Interviewer: The target is a DUF2442 domain-containing protein: MYPSVIKVTAETDYQIVVEFDNKESGILDLKPYLTVGVFRKLADPAVFNTVKVSFDTVEWANGVDLDPEFIYDKCIKKQSGQRLEGGVSLS

The starting binder is an antibody Fv: VH: QVQLVQSGAEVKKPGASVKVSCKASGYTSTRSLSHWVRQAPGQGLEWMGRIEFDSGNTKYAPRLQDRVTMTRDTSTSTVYMELSSLRSEDTAVYYCARDERRSSEYYWGQGTTVTVSS VL: DVVMTQSPLSLPVTLGQPASISCKSSQSLDYIISENGLHWFQQRPGQSPRRLIYKYSKRASGVPDRFSGSGSGTDFTLKISRVEAEDVGVYYCMQALGLPLTFGQGTRLEIK

This is the structural model for those sequences.
């Protein structure tokens, strides 16, 4: 069973900071997907910044969402002590 | 098993409003999406909107957003769809559908016929 | 809005033979990164719809294995390997990746 997203924050440069119910957190870079199909609308910052938690994942106001297993597998995670690889700290 | 039971058929005049209910029997999950979909006689399916059962948050089809309101009652596991300023083209069967996301179950109500005639 | 276009709109099939229904989207439906996706519904005469396929190719609970979904990008297919009398009805694809949710026009499957 993959962890559920319990908190999400939109960051600059089309990144989202996510927190999971297993106490892990990480950053997901969405830039690679912004040219593909329905995800193209996320390139508008006004849309990108609408991201919120929906059930166990994230969703934007236009109804686009992500597979929570994809989020967990692809985000750059940090461990307890709040340091990611690359030195980014999440709060 | 979950069953969705909708309120009974309605006959309305143009300009009136109709409110259709959809009650889930059996296990109720706060983590579900309820959709409303209608089907005019001999026509295909048209999505009207959805409501998140837990939060009460709604999204409506743009063509209907000024006339449709969806609400829910968590204590009775019931969702409601109200359509105002009825027109003859609103004559249709109205379905509720419930998406139980984490269990991958998807349920449909039996449908509610709404007839709008003068 | 994402427009979903089904073909054929009418599909007469001989019992026991395969059937194939096409659904094309006006925009790419990327299935790898979305929780939602493309669904297929069946509506038998006089009944409510029921879900056959979700997330492009996953069969819903209780759906026989003669039903399969495939496709990616903008082109999707529902196949019935051996049509049975109970398969008569209208089949709809639906995209659930973006709002508003949109259905294809429907394909009426009939036994000839």
């Amino acid at each position: 069973m993959y962890p559920s997203v319990i908190k999400v924050t939109a960051e600059t440069d089309y990144q989202i900071v996510v927190e999971f119910d297993n106490k892990e957190s990480g950053i997901l870079d969405l830039k690679p997907y912004l040219t593909v199909g329905v995800f193209r609308k996320l390139a508008d910052p006004a849309v990108f910044n609408t991201v919120k938690v929906s059930f166990d994942t994230v969703e934007w106001a236009n109804g686009v969402d992500l597979d929570p297993e994809f989020i967990y597998d692809k985000c750059i995670k940090k461990q307890s002590g709040q340091r990611l690889e690359g030195g980014v700290s999440l709060s | 098993q979950v069953q969705l039971v909708q309120s009974g058929a309605e006959v309305k005049k143009p300009g009136a409003s109709v409110k259709v209910s959809c009650k889930a029997s059996g296990y109720t999950s706060t983590r579900s999406l309820s959709h409303w979909v209608r089907q005019a006689p001999g026509q295909g399916l048209e999505w009207m909107g959805r409501i998140e059962f837990d939060s009460g948050n709604t999204k409506y089809a743009p063509r209907l957003q000024d006339r449709v309101t969806m609400t829910r009652d968590t204590s009775t596991s019931t969702v409601y769809m109200e359509l105002s300023s009825l027109r003859s083209e609103d004559t249709a069967v109205y379905y509720c559908a419930r998406d139980e996301r984490r269990s991958s179950e998807y349920y449909w109500g039996q449908g509610t016929t709404v007839t709008v005639s003068s | 809005d994402v427009v979903m276009t089904q073909s054929p709109l009418s599909l007469p099939v001989t019992l026991g033979q395969p059937a194939s229904i096409s659904c094309k989207s006006s925009q790419s439906l990327d299935y790898i990164i979305s929780e939602n996706g493309l669904h297929w519904f069946q509506q038998r005469p006089g009944q409510s719809p029921r879900r056959l396929i979700y997330k492009y190719s996953k069969r819903a609970s209780g759906v026989p294995d003669r039903f399969s979904g495939s496709g990616s990008g903008t082109d999707f297919t529902l196949k019935i390997s051996r049509v049975e009398a109970e398969d008569v009805g209208v089949y709809y694809c639906m995209q659930a990746l973006g709002l508003p949710l949109t259905f294809g026009q429907g394909t009426r499957l009939e036994i000839k």

Where do they meet?

Designer: Binder residues carry H: or L: for the heavy or light chain, numbered sequentially; target residues have no prefix. The heavy chain surrounds F55 and pairs with E59. The light chain covers hydrophobic Y33, V38, F39 and F70, and acidic D65 and D67. All structures and binding effects here are computed rather than measured, and may be mistaken.

Interviewer: Do the replacements L:E35R and L:G98E improve binding?

Designer: Yes, predicted binding improves, and both stay. Glutamate at L:35 sat near the similarly charged D67; arginine instead forms a salt bridge with D56. Glycine at L:98 only grazed N62 and G63, whereas glutamate reaches V38 and pairs with K41. Better charge matching at either position could explain the gain.

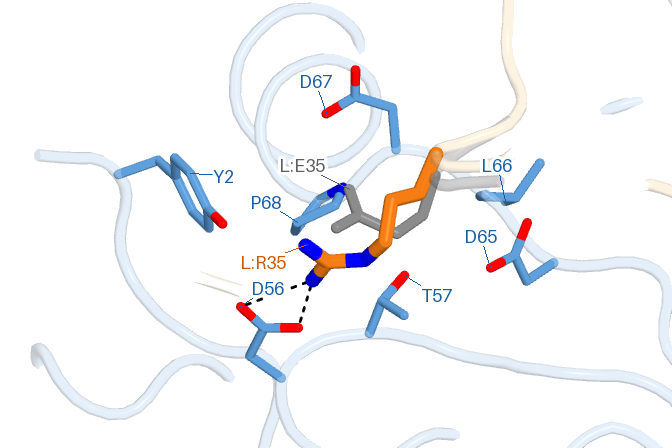
L:E35R near D56, D65 and D67, with the old side chain gray, the new one orange and target residues blue. The close-ups each come from a single predicted structure, whose polar contacts are dashed; the text goes by what most predictions agree on, which may be fewer bonds.

Interviewer: Do L:Q27M, L:S34H and L:L99H help or hurt?

Designer: They hurt in the prediction and are dropped. L:Q27 had little contact, but L:S34 hydrogen-bonded to D65 and L:L99 lay against N62 and G63. The histidines may fit poorly, though no reliable pose emerges to show it.

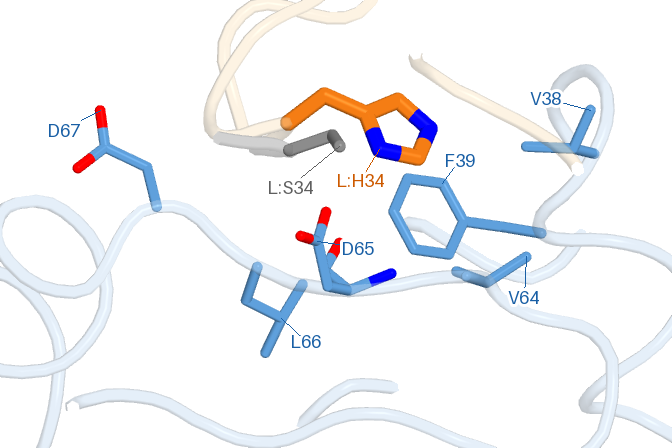
L:S34H with target residues F39, D65 and L66.

Interviewer: Judge L:I33F, L:R35N and L:N36Y: does binding drop?

Designer: Yes, predicted binding drops, so none stays. L:I33 nestled among Y33, F39, L66 and F70, L:R35 paired with D56, and L:N36 hydrogen-bonded to D65. The new pose is uncertain, so crowding by the rings and a lost charge pair are only possible explanations.

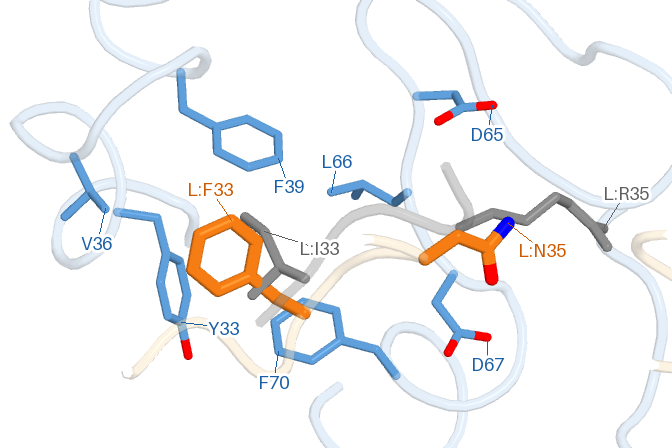
L:I33F and L:R35N with Y33, F39, D65 and F70.

Interviewer: Would H:N57E, H:R101K and L:S34V make a stronger or weaker binder?

Designer: Stronger, as modelled, and all are kept. H:E57 turns a glancing contact with K52 into a salt bridge. H:K101 and L:V34 stay against F55 and F39 respectively, but give up polar bonds to D65. The new charge pair, or a greasier neighbor for F39, may outweigh those losses.

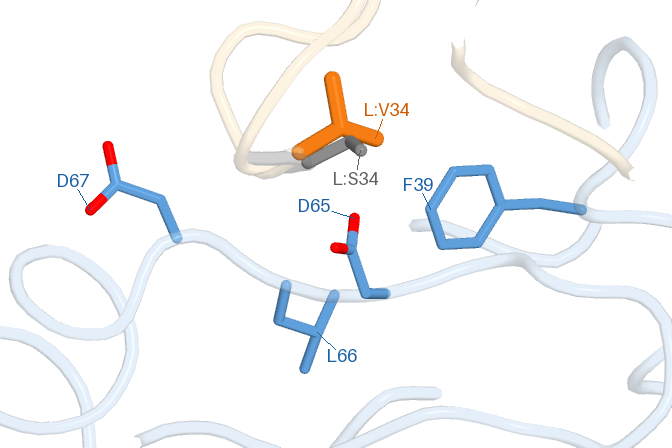
L:S34V with F39 and D65.

Interviewer: Do H:K101W and L:L97W improve on the best design so far?

Designer: No, predicted binding declines, and both are discarded. H:W101 keeps the F55 contact and adds a hydrogen bond to D56. L:97 shifts from V38 to F39, while L:I33 loses L66. The extra bulk may disturb the fit.

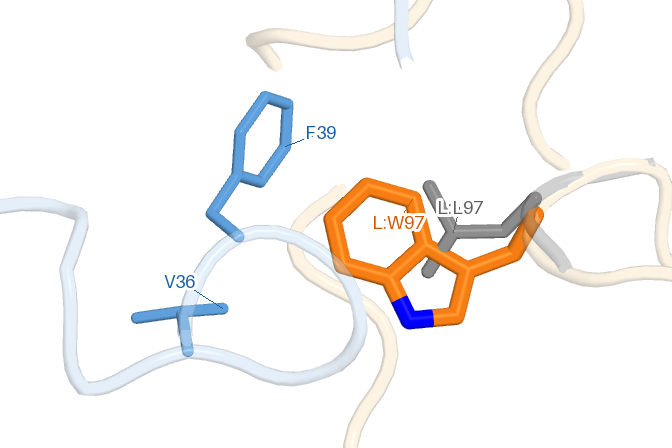
L:L97W near V36 and F39, with the old binder laid onto the new pose.

Interviewer: Do H:R31K and L:I33L help or hurt?

Designer: Neither: predicted binding is about level, so they are not adopted. Lysine loses arginine's hydrogen bond to the F55 backbone and most of its contact. Leucine keeps the aromatic neighbors but not L66. Elsewhere, H:R102 loses its bonds to S4 and D56, apparently at little net cost.

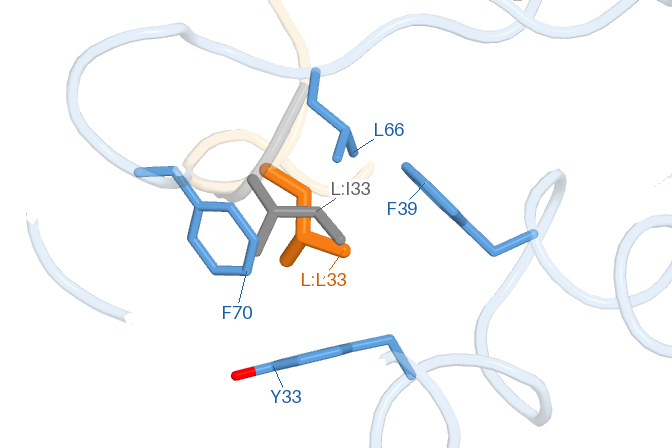
L:I33L with Y33, F39, L66 and F70.

Interviewer: Consider H:R31D with L:N36S: does binding fall?

Designer: No, it is predicted to climb, and both carry forward. H:D31 still rests against F55, without arginine's hydrogen bond. L:S36 hydrogen-bonds to D65, which asparagine was by now only brushing. The shorter side chain may suit that spot, but this trial cannot separate the replacements.

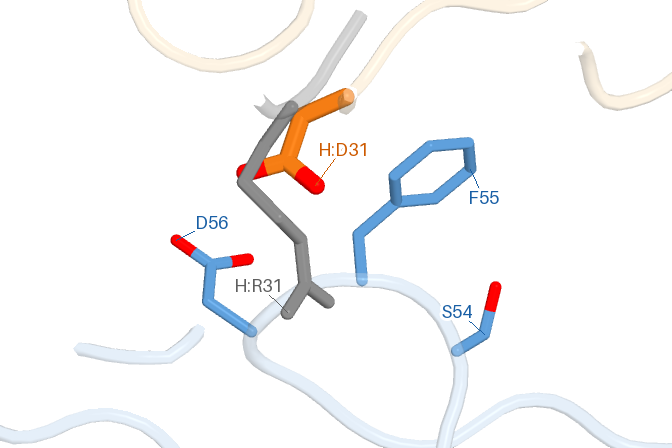
H:R31D with S54, F55 and D56.

Interviewer: With L:I33L and L:L97V, is the binder stronger or weaker?

Designer: Stronger, by prediction, so both stay. L:33 keeps its aromatic neighbors, and L:97 keeps V38 and its backbone bond to V64. L:R35 gains a backbone-to-backbone hydrogen bond with D65, but contacts at the replaced positions do not explain the gain.

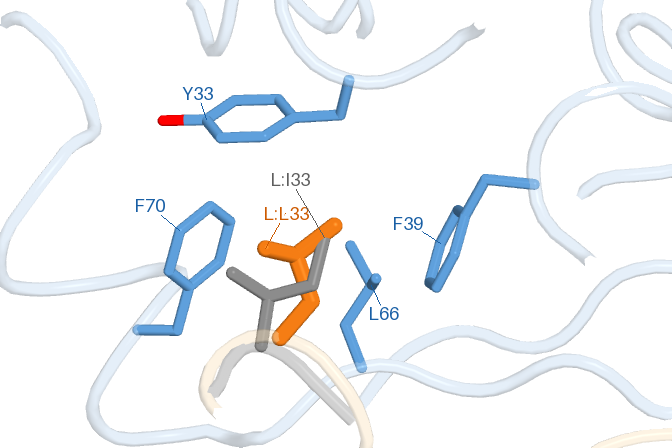
L:I33L among Y33, F39, L66 and F70.

Interviewer: Is binding improved by H:D31L, L:S36N and L:E98L?

Designer: No, computed binding declines sharply, and none is kept. H:31 still meets F55, and L:36 still bonds to D65. Leucine at L:98 retains V38 but cannot form the salt bridge with K41, which is the likeliest cost.

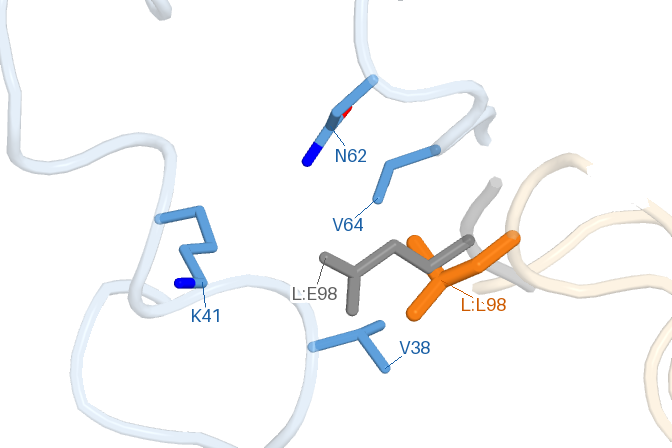
L:E98L with V38 and K41.

Interviewer: Does combining H:L33G and H:R50W help or hurt?

Designer: It hurts predicted binding badly, so both are rejected. Glycine removes the side chain that leaned on F55, and tryptophan cannot reproduce arginine's salt bridge with E59. Either could matter; the variant cannot be placed with confidence.

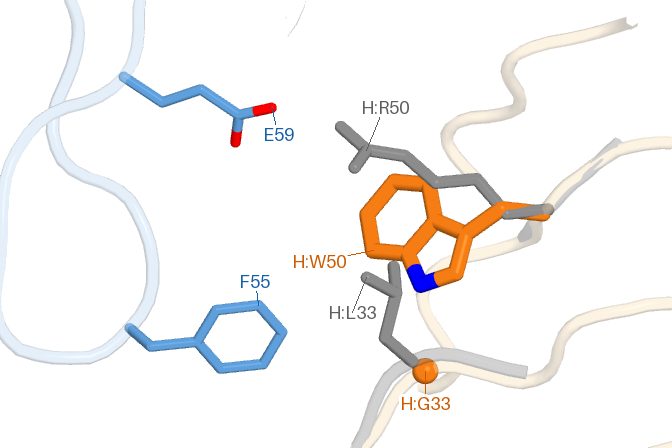
H:R50W and H:L33G near F55 and E59, with the variant laid onto the earlier design's pose.

Interviewer: Judge H:K101V with L:E98N: does binding drop?

Designer: Yes, steeply in the prediction, and neither stays. Valine preserves lysine's contact with F55, but L:N98 loses K41 and only skims V38. This suggests that polarity alone cannot substitute for glutamate's charge and reach.

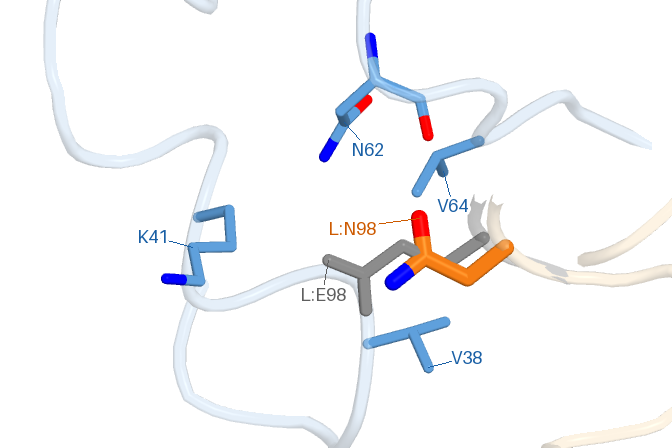
L:E98N with V38, K41, N62 and V64.

Interviewer: Would you call the result of H:E100F, L:I32E and L:L33I stronger or weaker?

Designer: Stronger, as computed, and all carry forward. H:100 has no stable target contact before or after, L:32 remains at the fringe near D67, and isoleucine at L:33 makes the same contacts as leucine. The contacts leave this gain unexplained.

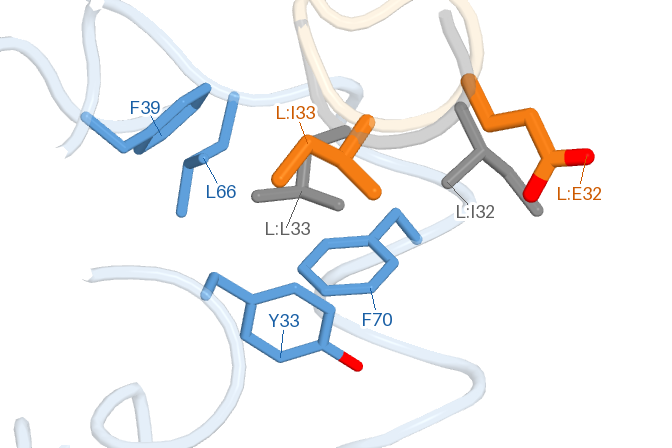
L:L33I and L:I32E with Y33, F39 and F70.

Interviewer: Against the best design so far, do H:D31K and L:E98L improve binding?

Designer: No, modelled binding declines, so both are set aside. H:31 stays against F55, while L:98 again keeps V38 and loses K41. H:R102 regains its salt bridge with D56, which apparently does not compensate.

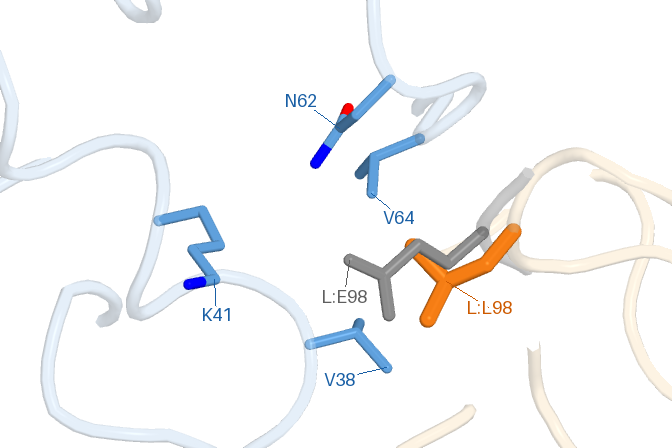
L:E98L beside V38, K41 and V64.

Interviewer: Do H:R102N and L:S36G help or hurt?

Designer: They are predicted to hurt greatly, and are dropped. H:R102 bonded to the F55 backbone and lay against D56; the shorter asparagine merely grazes M1. Glycine lacks the serine hydroxyl that bonded to D65. Both losses plausibly contribute.

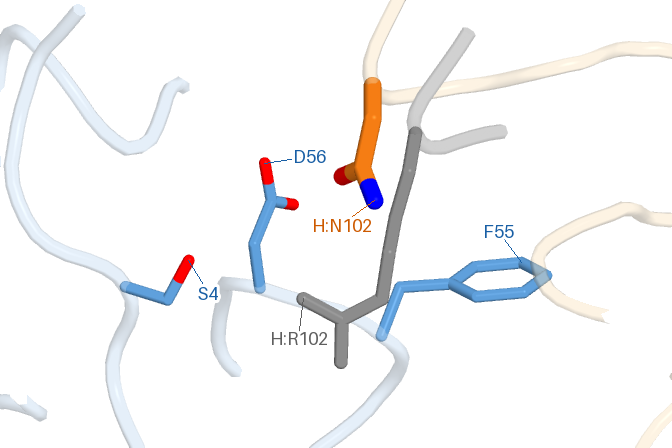
H:R102N with S4, F55 and D56.

Interviewer: Take L:R35E with L:L99N: does binding fall?

Designer: Yes, predicted binding falls a long way, and neither is kept. L:E35 gives up the D56 salt bridge and returns a negative charge to the vicinity of D67, probably causing repulsion. L:N99 keeps the backbone bond to N62 but loses contact with G63.

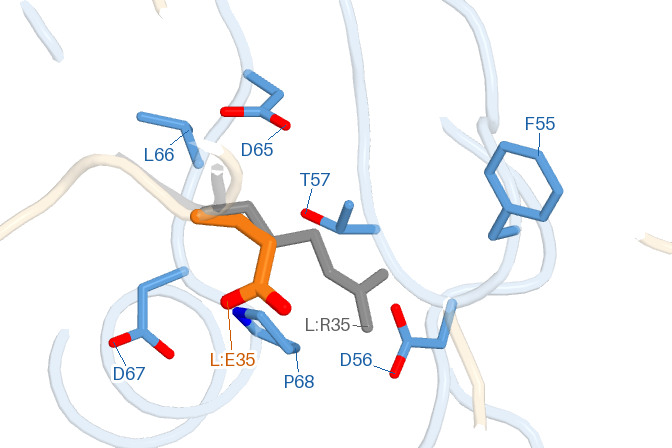
L:R35E with D56, D65, D67 and P68.

Interviewer: Which design is best overall?

Designer: The one carrying H:R31D, H:N57E, H:E100F, H:R101K, L:I32E, L:S34V, L:E35R, L:N36S, L:L97V and L:G98E. It has a confidently modelled interface and is predicted to bind far better than the start: VH: QVQLVQSGAEVKKPGASVKVSCKASGYTSTDSLSHWVRQAPGQGLEWMGRIEFDSGETKYAPRLQDRVTMTRDTSTSTVYMELSSLRSEDTAVYYCARDFKRSSEYYWGQGTTVTVSS VL: DVVMTQSPLSLPVTLGQPASISCKSSQSLDYEIVRSGLHWFQQRPGQSPRRLIYKYSKRASGVPDRFSGSGSGTDFTLKISRVEAEDVGVYYCMQAVELPLTFGQGTRLEIK

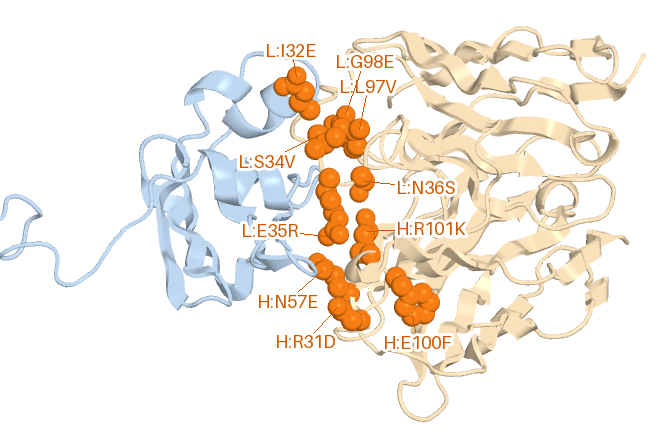
The whole final complex, with the target pale blue, the binder pale orange and side chains that differ from the start as orange spheres.

Interviewer: What does this target want from a binder?

Designer: The predictions favor matched charges, although every replacement came with others, so individual roles are inferred. The most consistent signs are for glutamate at L:98, facing K41, and arginine at L:35, facing D56. Around them, H:E52 and H:E57 pair with K52, H:R50 with E59, H:K101 with D65, and L:K55 with D67. Serine at L:36 hydrogen-bonds to D65, and the long H:R102 reaches the F55 backbone.

On the hydrophobic surfaces, they favor moderate aliphatic side chains: isoleucine or leucine at L:33 among the aromatics, valines at L:34 and L:97 against F39 and V38, and leucine at H:33 against F55. Leucine also appears to suit L:99, beside N62 and G63.

They argue against an acid at L:35, a neutral residue at L:98, bulky rings at the close contacts, and trimming contact residues to glycine.